The target is an SRPBCC family protein from an unclassified Psychrosphaera.

Target sequence: MHTKTQITVNSNIEDVWQTITDIEHSSEVISSINSIEILKKGDSDKVGLTWRESRIMMGKEAFETMWISEISPNQYYVVLAESHKTKYRSVVSVAAISNDKTELTMEFTGEPQGAFTKILSTIMMPFFKSSLTKMLHQDLIDIKQYVENK

Starting minibinder sequence: SEEATIAALDALEASAGDDEDQKDVVRQNKIFVRRMFKAQRDGDPAEENAAHQENGQVYVDYLQQ

This is the structural model for those sequences.
Amino acid sequence: MHTKTQITVNSNIEDVWQTITDIEHSSEVISSINSIEILKKGDSDKVGLTWRESRIMMGKEAFETMWISEISPNQYYVVLAESHKTKYRSVVSVAAISNDKTELTMEFTGEPQGAFTKILSTIMMPFFKSSLTKMLHQDLIDIKQYVENK
Amino acid sequence: SEEATIAALDALEASAGDDEDQKDVVRQNKIFVRRMFKAQRDGDPAEENAAHQENGQVYVDYLQQ
């Protein structure tokens, strides 16, 4: 499963970058994130930064362990996550449109593990992709609002 | 179509054998599919949005097992 969404943030690239890489405080930015627990601090460039993220969905808390596998300052970073059922990859990227406008993009890939999960995902792909894209885009809206109202 | 999607999910449920967790996630996804197609027929964007929110929860619950 693959999806990509983007938004224009009316701020400079450095402000956007600082906000999206401040993982420890993401629950203050993204409304669907309930809590962040840092598990590993990573190196000085944040590679290996690992956290447990919880989101509240329909009154139920869901947990995911994530880490930064690659980062290029003011360009992009890659987040990986893995469960028994699926491997995830997210690329969060920024590009300057002008000195005060930044394009913020999120690209997501999920690879179902095992025959059952692959078949379920194939059948449900039109619905899962739509749901996921809407959730990711709301995250981008939240980031935009936070940065622009800071 | 709704009929084709439900038939595929019925077949997947049957293939799960005695795995009740797999059967449960298929049953919940059938409920979601029926809600989405009904909301689309009724032109009810609020119900469509509610179904999307619940589908995210079902997906996450299954993946964390």

Every structure and binding outcome described here is a computed prediction, and none has been measured.

Q: True or false: the V33K mutant is predicted to bind the target less tightly than the starting design does.

A: False; it is predicted to bind more tightly, and it becomes the incumbent, the design on which further replacements are made. In binder helix 2, Val33 lies against target Met124 and Phe127, whereas Lys33 keeps only Phe127. Lysine can lay its hydrocarbon stem along a ring while leaving its charge in water, which may suit this spot. Elsewhere, binder Leu9, Asn29 and Phe32 leave target Met124, binder Asn55 reaches it, and binder Gln64 gains a hydrogen bond to target Glu64, so the benefit may be indirect.

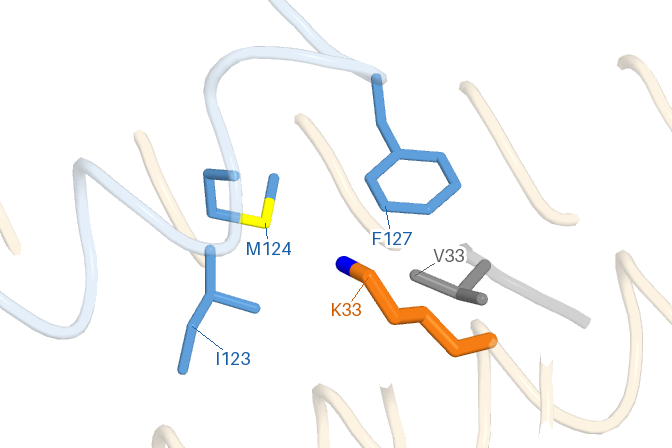
V33K beside target Ile123, Met124 and Phe127, with the old side chain in gray, the new one in orange and target residues in blue. Here and below, any dashes link polar atoms that lie close in one sampled model; only those that persist from model to model count as bonds in the text.

Q: Weaker or stronger in the prediction: the binder with Y62A?

A: Much weaker, so Tyr62 stays. From binder helix 3, the tyrosine rests against target Lys85, Phe116, Thr117 and Leu120 and forms a hydrogen bond with Thr117. Alanine only grazes Lys85 and Leu120, and binder Val25 also loses touch with target Leu120. Removing the ring and its hydroxyl probably leaves a hollow that new contacts elsewhere, with target Phe128, cannot make up for.

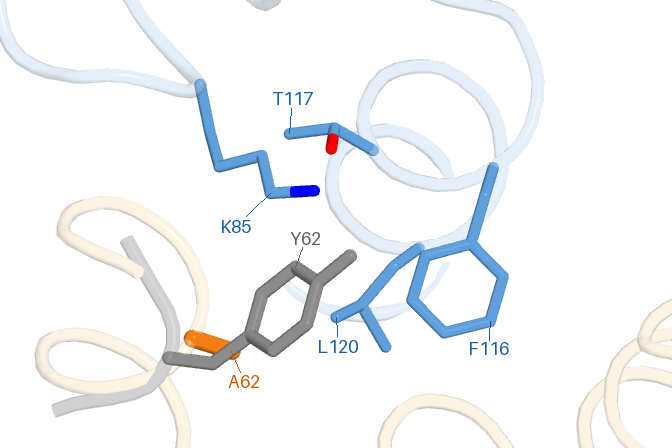
Y62A with target Lys85, Phe116, Thr117 and Leu120.

Q: Is predicted binding to the target preserved in the H52F mutant?

A: Yes, essentially preserved, and the incumbent stands. His52, in binder helix 3, touches target Phe127 and forms a hydrogen bond with target Ser131. Phenylalanine cannot make that bond, but its ring meets target Met58 and Phe128 as well as Phe127 and Ser131. The wider nonpolar contact appears to roughly offset what is lost.

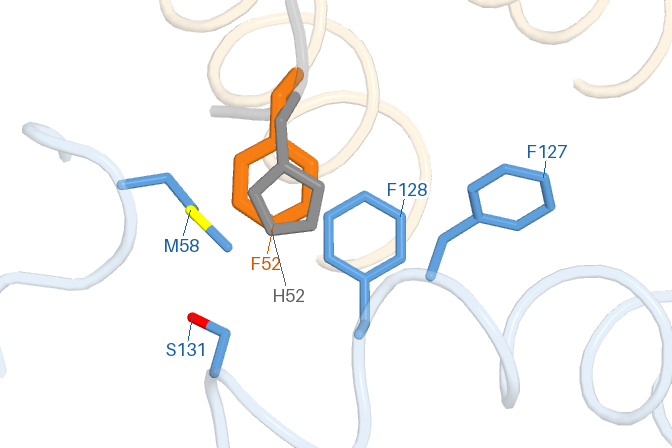
H52F with target Met58, Phe127, Phe128 and Ser131.

Q: How would you characterise the impact of L12M on the modelled bound state?

A: It is strongly destabilised, and Leu12 is retained. At this position in binder helix 1, leucine and methionine both contact target Phe116, Ile119 and Leu120. The only loss is elsewhere, between binder Gln53 and target Met58, so the contacts do little to explain so large a drop. Possibly the branched leucine fits this patch better than a longer, more flexible chain.

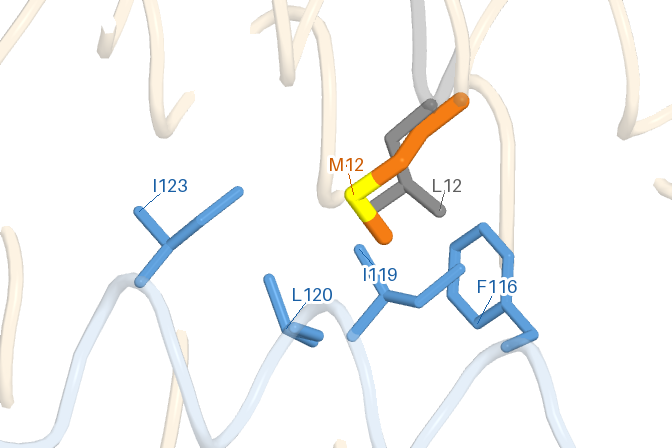
L12M among target Phe116, Ile119, Leu120 and Ile123.

Q: True or false: the F37Y mutant is expected to bind less tightly than the incumbent.

A: False; predicted binding is roughly equal, and the replacement is not adopted. Either ring reaches from binder helix 2 to target Phe127, and no other contact changes. The added hydroxyl finds no hydrogen-bond partner on the target and seems to be simply tolerated.

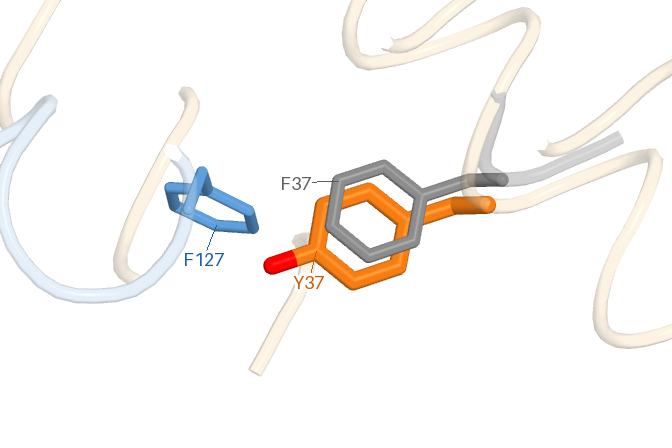
F37Y next to target Phe127.

Q: Is the binder with L9Q predicted to be weaker or stronger?

A: Neither, so the incumbent keeps Leu9. This helix 1 leucine leans on target Ile123, which the polar glutamine hardly reaches. Binder Leu12 picks up Ile123 instead, and binder Ser15 and Ala16 meet target Phe116. Meanwhile binder Lys33 and Met36 leave target Phe127, and binder His52 loses its hydrogen bond to target Ser131. The gains and losses plausibly cancel.

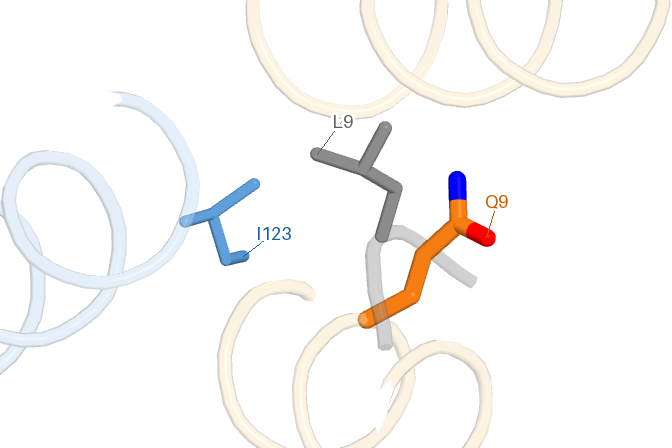
L9Q next to target Ile123.

Q: Does the Q22L mutant preserve binding in the prediction?

A: No, predicted binding is greatly reduced, and Gln22 remains. In the incumbent, this helix 2 glutamine lies against target Phe116. Leucine might seem a natural partner for an aromatic ring, yet the mutant cannot be placed reliably on the target, so there are no new contacts to interpret. The polar amide may matter to the binder's own structure or to a partly exposed site.

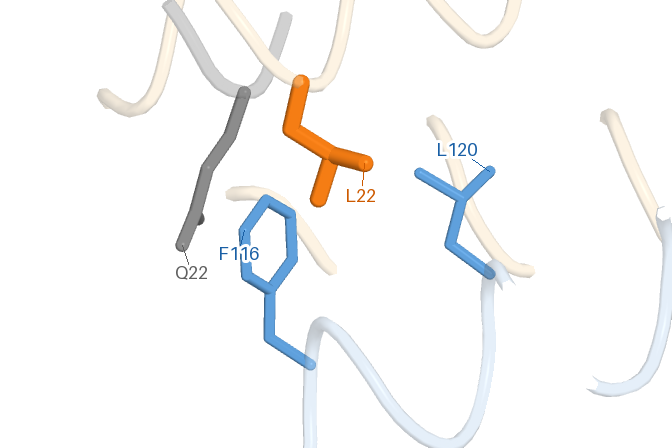
Q22L with target Phe116 and Leu120.

Q: What does L12R do to the computed bound state?

A: It destabilises it severely, and the mutant is set aside. Binder Leu12 nestles among target Phe116, Ile119 and Leu120, but with arginine no trustworthy arrangement of the complex emerges. A long, charged side chain is probably hard to accommodate in a greasy patch where even methionine fares badly.

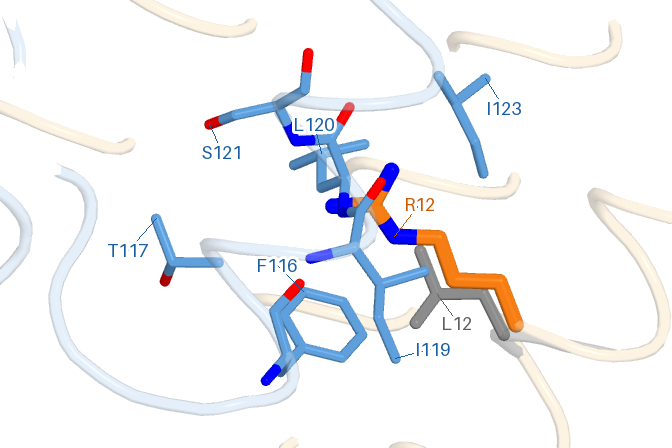
The L12R mutant laid onto the incumbent's pose, with target Phe116, Thr117, Ile119, Leu120, Ser121 and Ile123.

Q: True or false: the L63F mutant has lower predicted affinity than the incumbent.

A: True, and by a wide margin, so Leu63 stays. This residue in binder helix 3 makes a backbone hydrogen bond to target Ser83. Phenylalanine keeps the bond and adds contacts with target Lys85 and Thr117. However, binder Gln53, Asn55 and Tyr59 part from target Met58, Met124 and Leu120, respectively. The rigid ring may win its own contacts by nudging the rest of helix 3 out of place.

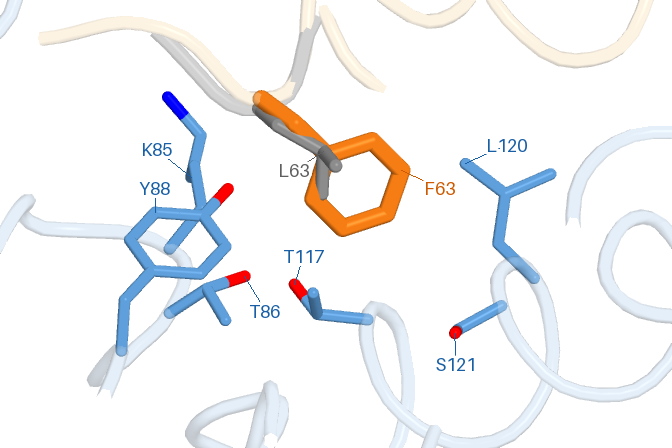
L63F with target Lys85, Thr86, Tyr88, Thr117, Leu120 and Ser121.

Q: Weaker or stronger, as modelled: the binder with L63M?

A: Neither, and the incumbent is unchanged. Binder Met63 retains leucine's backbone hydrogen bond to target Ser83, adds one to target Thr86, and touches target Pro112 and Thr117. Contacts around target Met124 are reshuffled, while binder Val60 and Gln64 leave target Phe128 and Ala62. A flexible chain seems easier to house here than a ring, although its extra contacts bring no net gain.

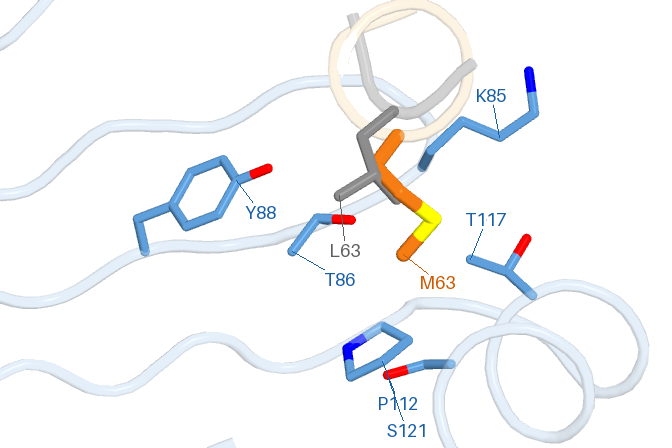
L63M with target Lys85, Thr86, Tyr88, Pro112, Thr117 and Ser121.

Q: Is computed binding preserved in the V60F mutant?

A: Preserved and improved, making V33K/V60F the incumbent. In binder helix 3, Val60 reaches only target Phe128, whereas Phe60 spans both Phe128 and Met58. An aromatic ring pairs well with another ring and with methionine's sulfur, so bridging them is a likely source of the gain. Binder Leu9, Asn29 and Lys33 also settle against target Met124, although binder Asn55 leaves it and binder Gln64 gives up contacts with target Ala62 and Phe63.

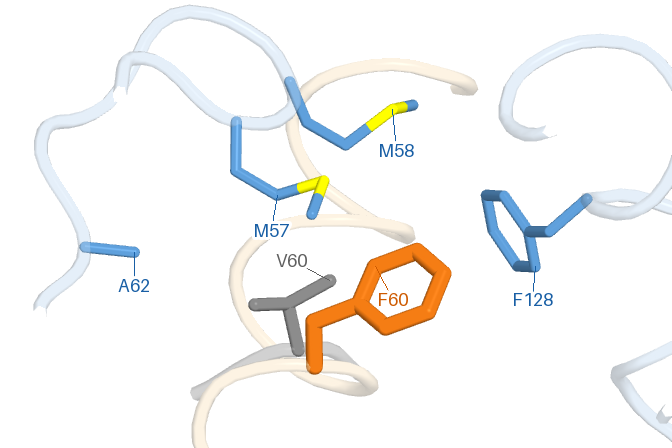
V60F with target Met57, Met58, Ala62 and Phe128.

Q: How would you characterise the impact of H52F on the predicted bound state of this new incumbent?

A: The bound state is destabilised, so His52 is kept. The binder's histidine now already touches target Met58 and Phe128 while bonding to target Ser131. Phenylalanine meets the same residues without the hydrogen bond. Binder Phe60 gains target Met125, but binder Tyr62 sits less snugly on target Thr117. A replacement that was neutral earlier may now cost something because it gives up a polar bond without reaching any new partner of its own.

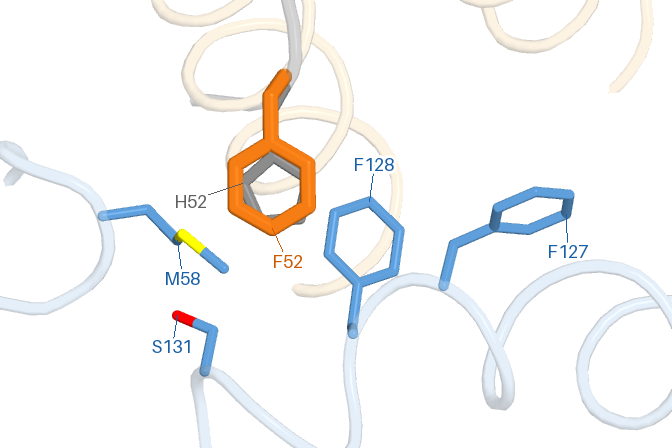
H52F in the V33K/V60F design, with target Met58, Phe127, Phe128 and Ser131.

Q: True or false: the V25L mutant is predicted to hold the target less tightly than the incumbent does.

A: False; it is predicted to hold more tightly, and V25L/V33K/V60F becomes the incumbent. From binder helix 2, both valine and leucine contact target Phe116 and Leu120. The longer leucine probably fills this hydrophobic space more completely. Binder Leu12 also extends its reach to target Ile123, which suggests a closer fit across the cluster.

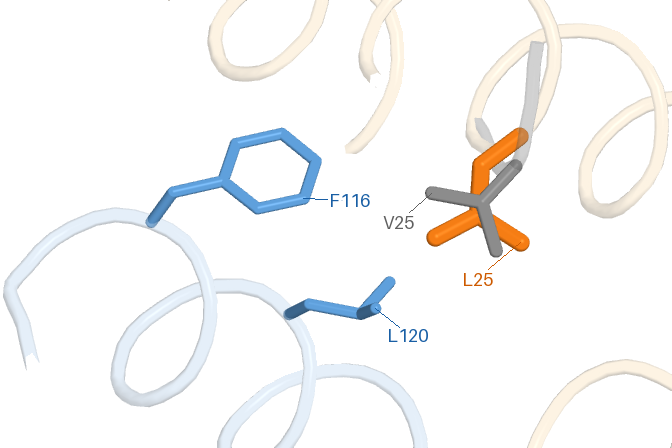
V25L against target Phe116 and Leu120.

Q: Should we expect a weaker or a stronger binder with Q65W?

A: Far weaker, by prediction, and Gln65 stays. The binder's last residue sits in a loop, where its backbone forms hydrogen bonds with target Ser83 and with the backbones of target His84 and Lys85. It also rests against Lys85. With tryptophan, the binder's position on the target becomes uncertain. Backbone bonds need no particular side chain in principle, but the bulky indole may prevent the close approach they require.

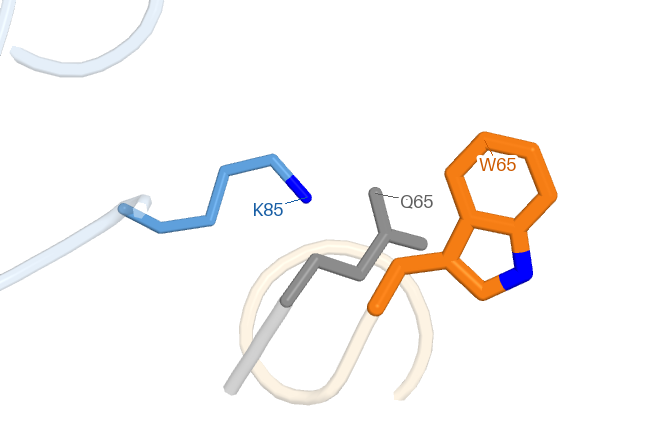
Q65W next to target Lys85.

Q: Is modelled binding preserved in the L12N mutant?

A: No, it is sharply reduced, and the incumbent stands. Binder Asn12 touches target Phe116, Ile119, Leu120 and Ile123, just as leucine does, and even adds a hydrogen bond to the Phe116 backbone. Yet binder Leu9, Leu25 and Gln53 lose target Met124, Leu120 and Met58, respectively. The new bond probably fails to repay the cost of taking an amide out of water and putting it among nonpolar side chains.

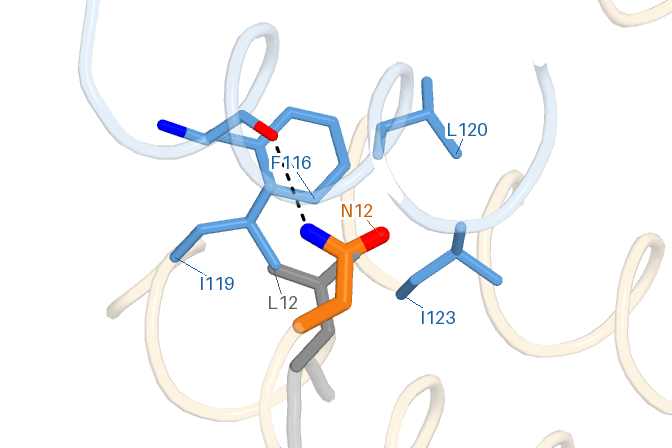
L12N among target Phe116, Ile119, Leu120 and Ile123.

Q: How does H52Y affect the predicted bound state?

A: It destabilises it, and the binder keeps His52. Tyrosine preserves histidine's contacts with target Met58 and Phe128 and its hydrogen bond to target Ser131, and adds a bond to the backbone of target Phe127. Binder Leu9, however, loses target Met124. Bonding to Ser131 is evidently not enough. Since phenylalanine also falls short once binder Phe60 is present, the smaller histidine ring may fit the remaining space better.

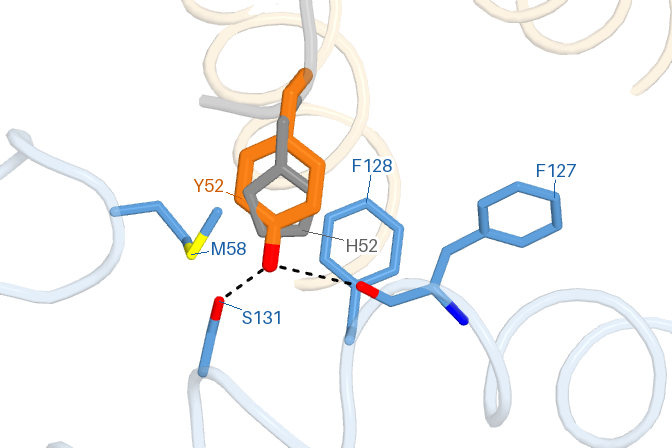
H52Y with target Met58, Phe127, Phe128 and Ser131.

Q: True or false: the G56A mutant is computed to bind less tightly than the incumbent.

A: True; predicted binding is much weaker, and Gly56 is retained. This glycine in binder helix 3 only brushes target Met58 and Phe128. Alanine contacts both more fully, but binder His52 loses Met58. Although alanine usually favors a helix more than glycine does, its methyl group may act as a wedge where the two proteins need to come close.

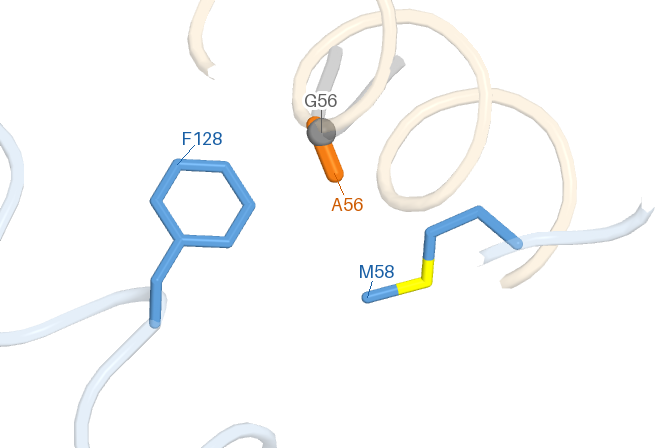
G56A with target Met58 and Phe128.

The best design overall carries V25L/V33K/V60F. It is predicted to bind far better than the starting design, and its interface is modelled with confidence.

Final sequence: SEEATIAALDALEASAGDDEDQKDLVRQNKIFKRRMFKAQRDGDPAEENAAHQENGQVYFDYLQQ

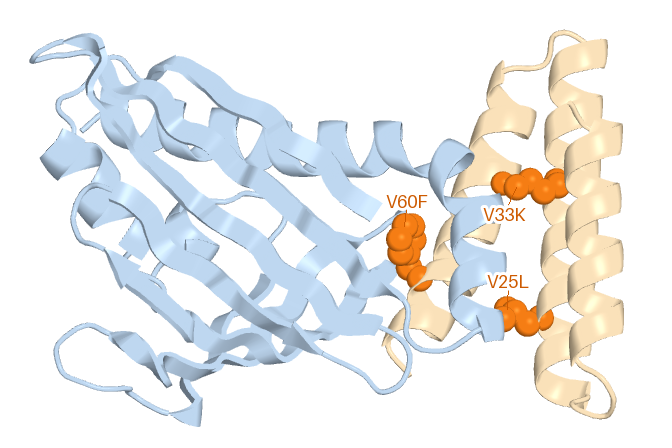
The whole final complex, with the target in pale blue, the binder in pale orange and the side chains changed by V25L/V33K/V60F as orange spheres.

For this target, the predictions favor a binder that closely covers the hydrophobic helical surface from Phe116 to Phe128, along with nearby Met58. Around target Phe116 and Leu120, they favor leucine at binder positions 12 and 25, glutamine over leucine at 22, and a tyrosine at 62 that also bonds to target Thr117. Around target Met58 and Phe128, they favor phenylalanine at binder position 60, glycine at 56 and a compact histidine at 52. Lysine does better than valine at binder position 33, beside target Phe127. Polar links complete the interface, including backbone hydrogen bonds from binder Leu63 and Gln65 to the target loop from Ser83 to Lys85. Binder Tyr59 makes broad contact and binder Asp61 forms a salt bridge with target Lys60, though neither is tested by replacement.

The predictions tolerate glutamine at binder position 9, tyrosine at 37 and methionine at 63, without rewarding them. They disfavor charged, polar or longer flexible side chains at 12, loss of the ring at 62, a methyl group at 56, bulky aromatics at 63 and 65, and larger rings at 52 once Phe60 is in place. Extra contacts alone are a poor guide: added bulk appears to help only where there is room for it and the neighbouring residues can stay seated.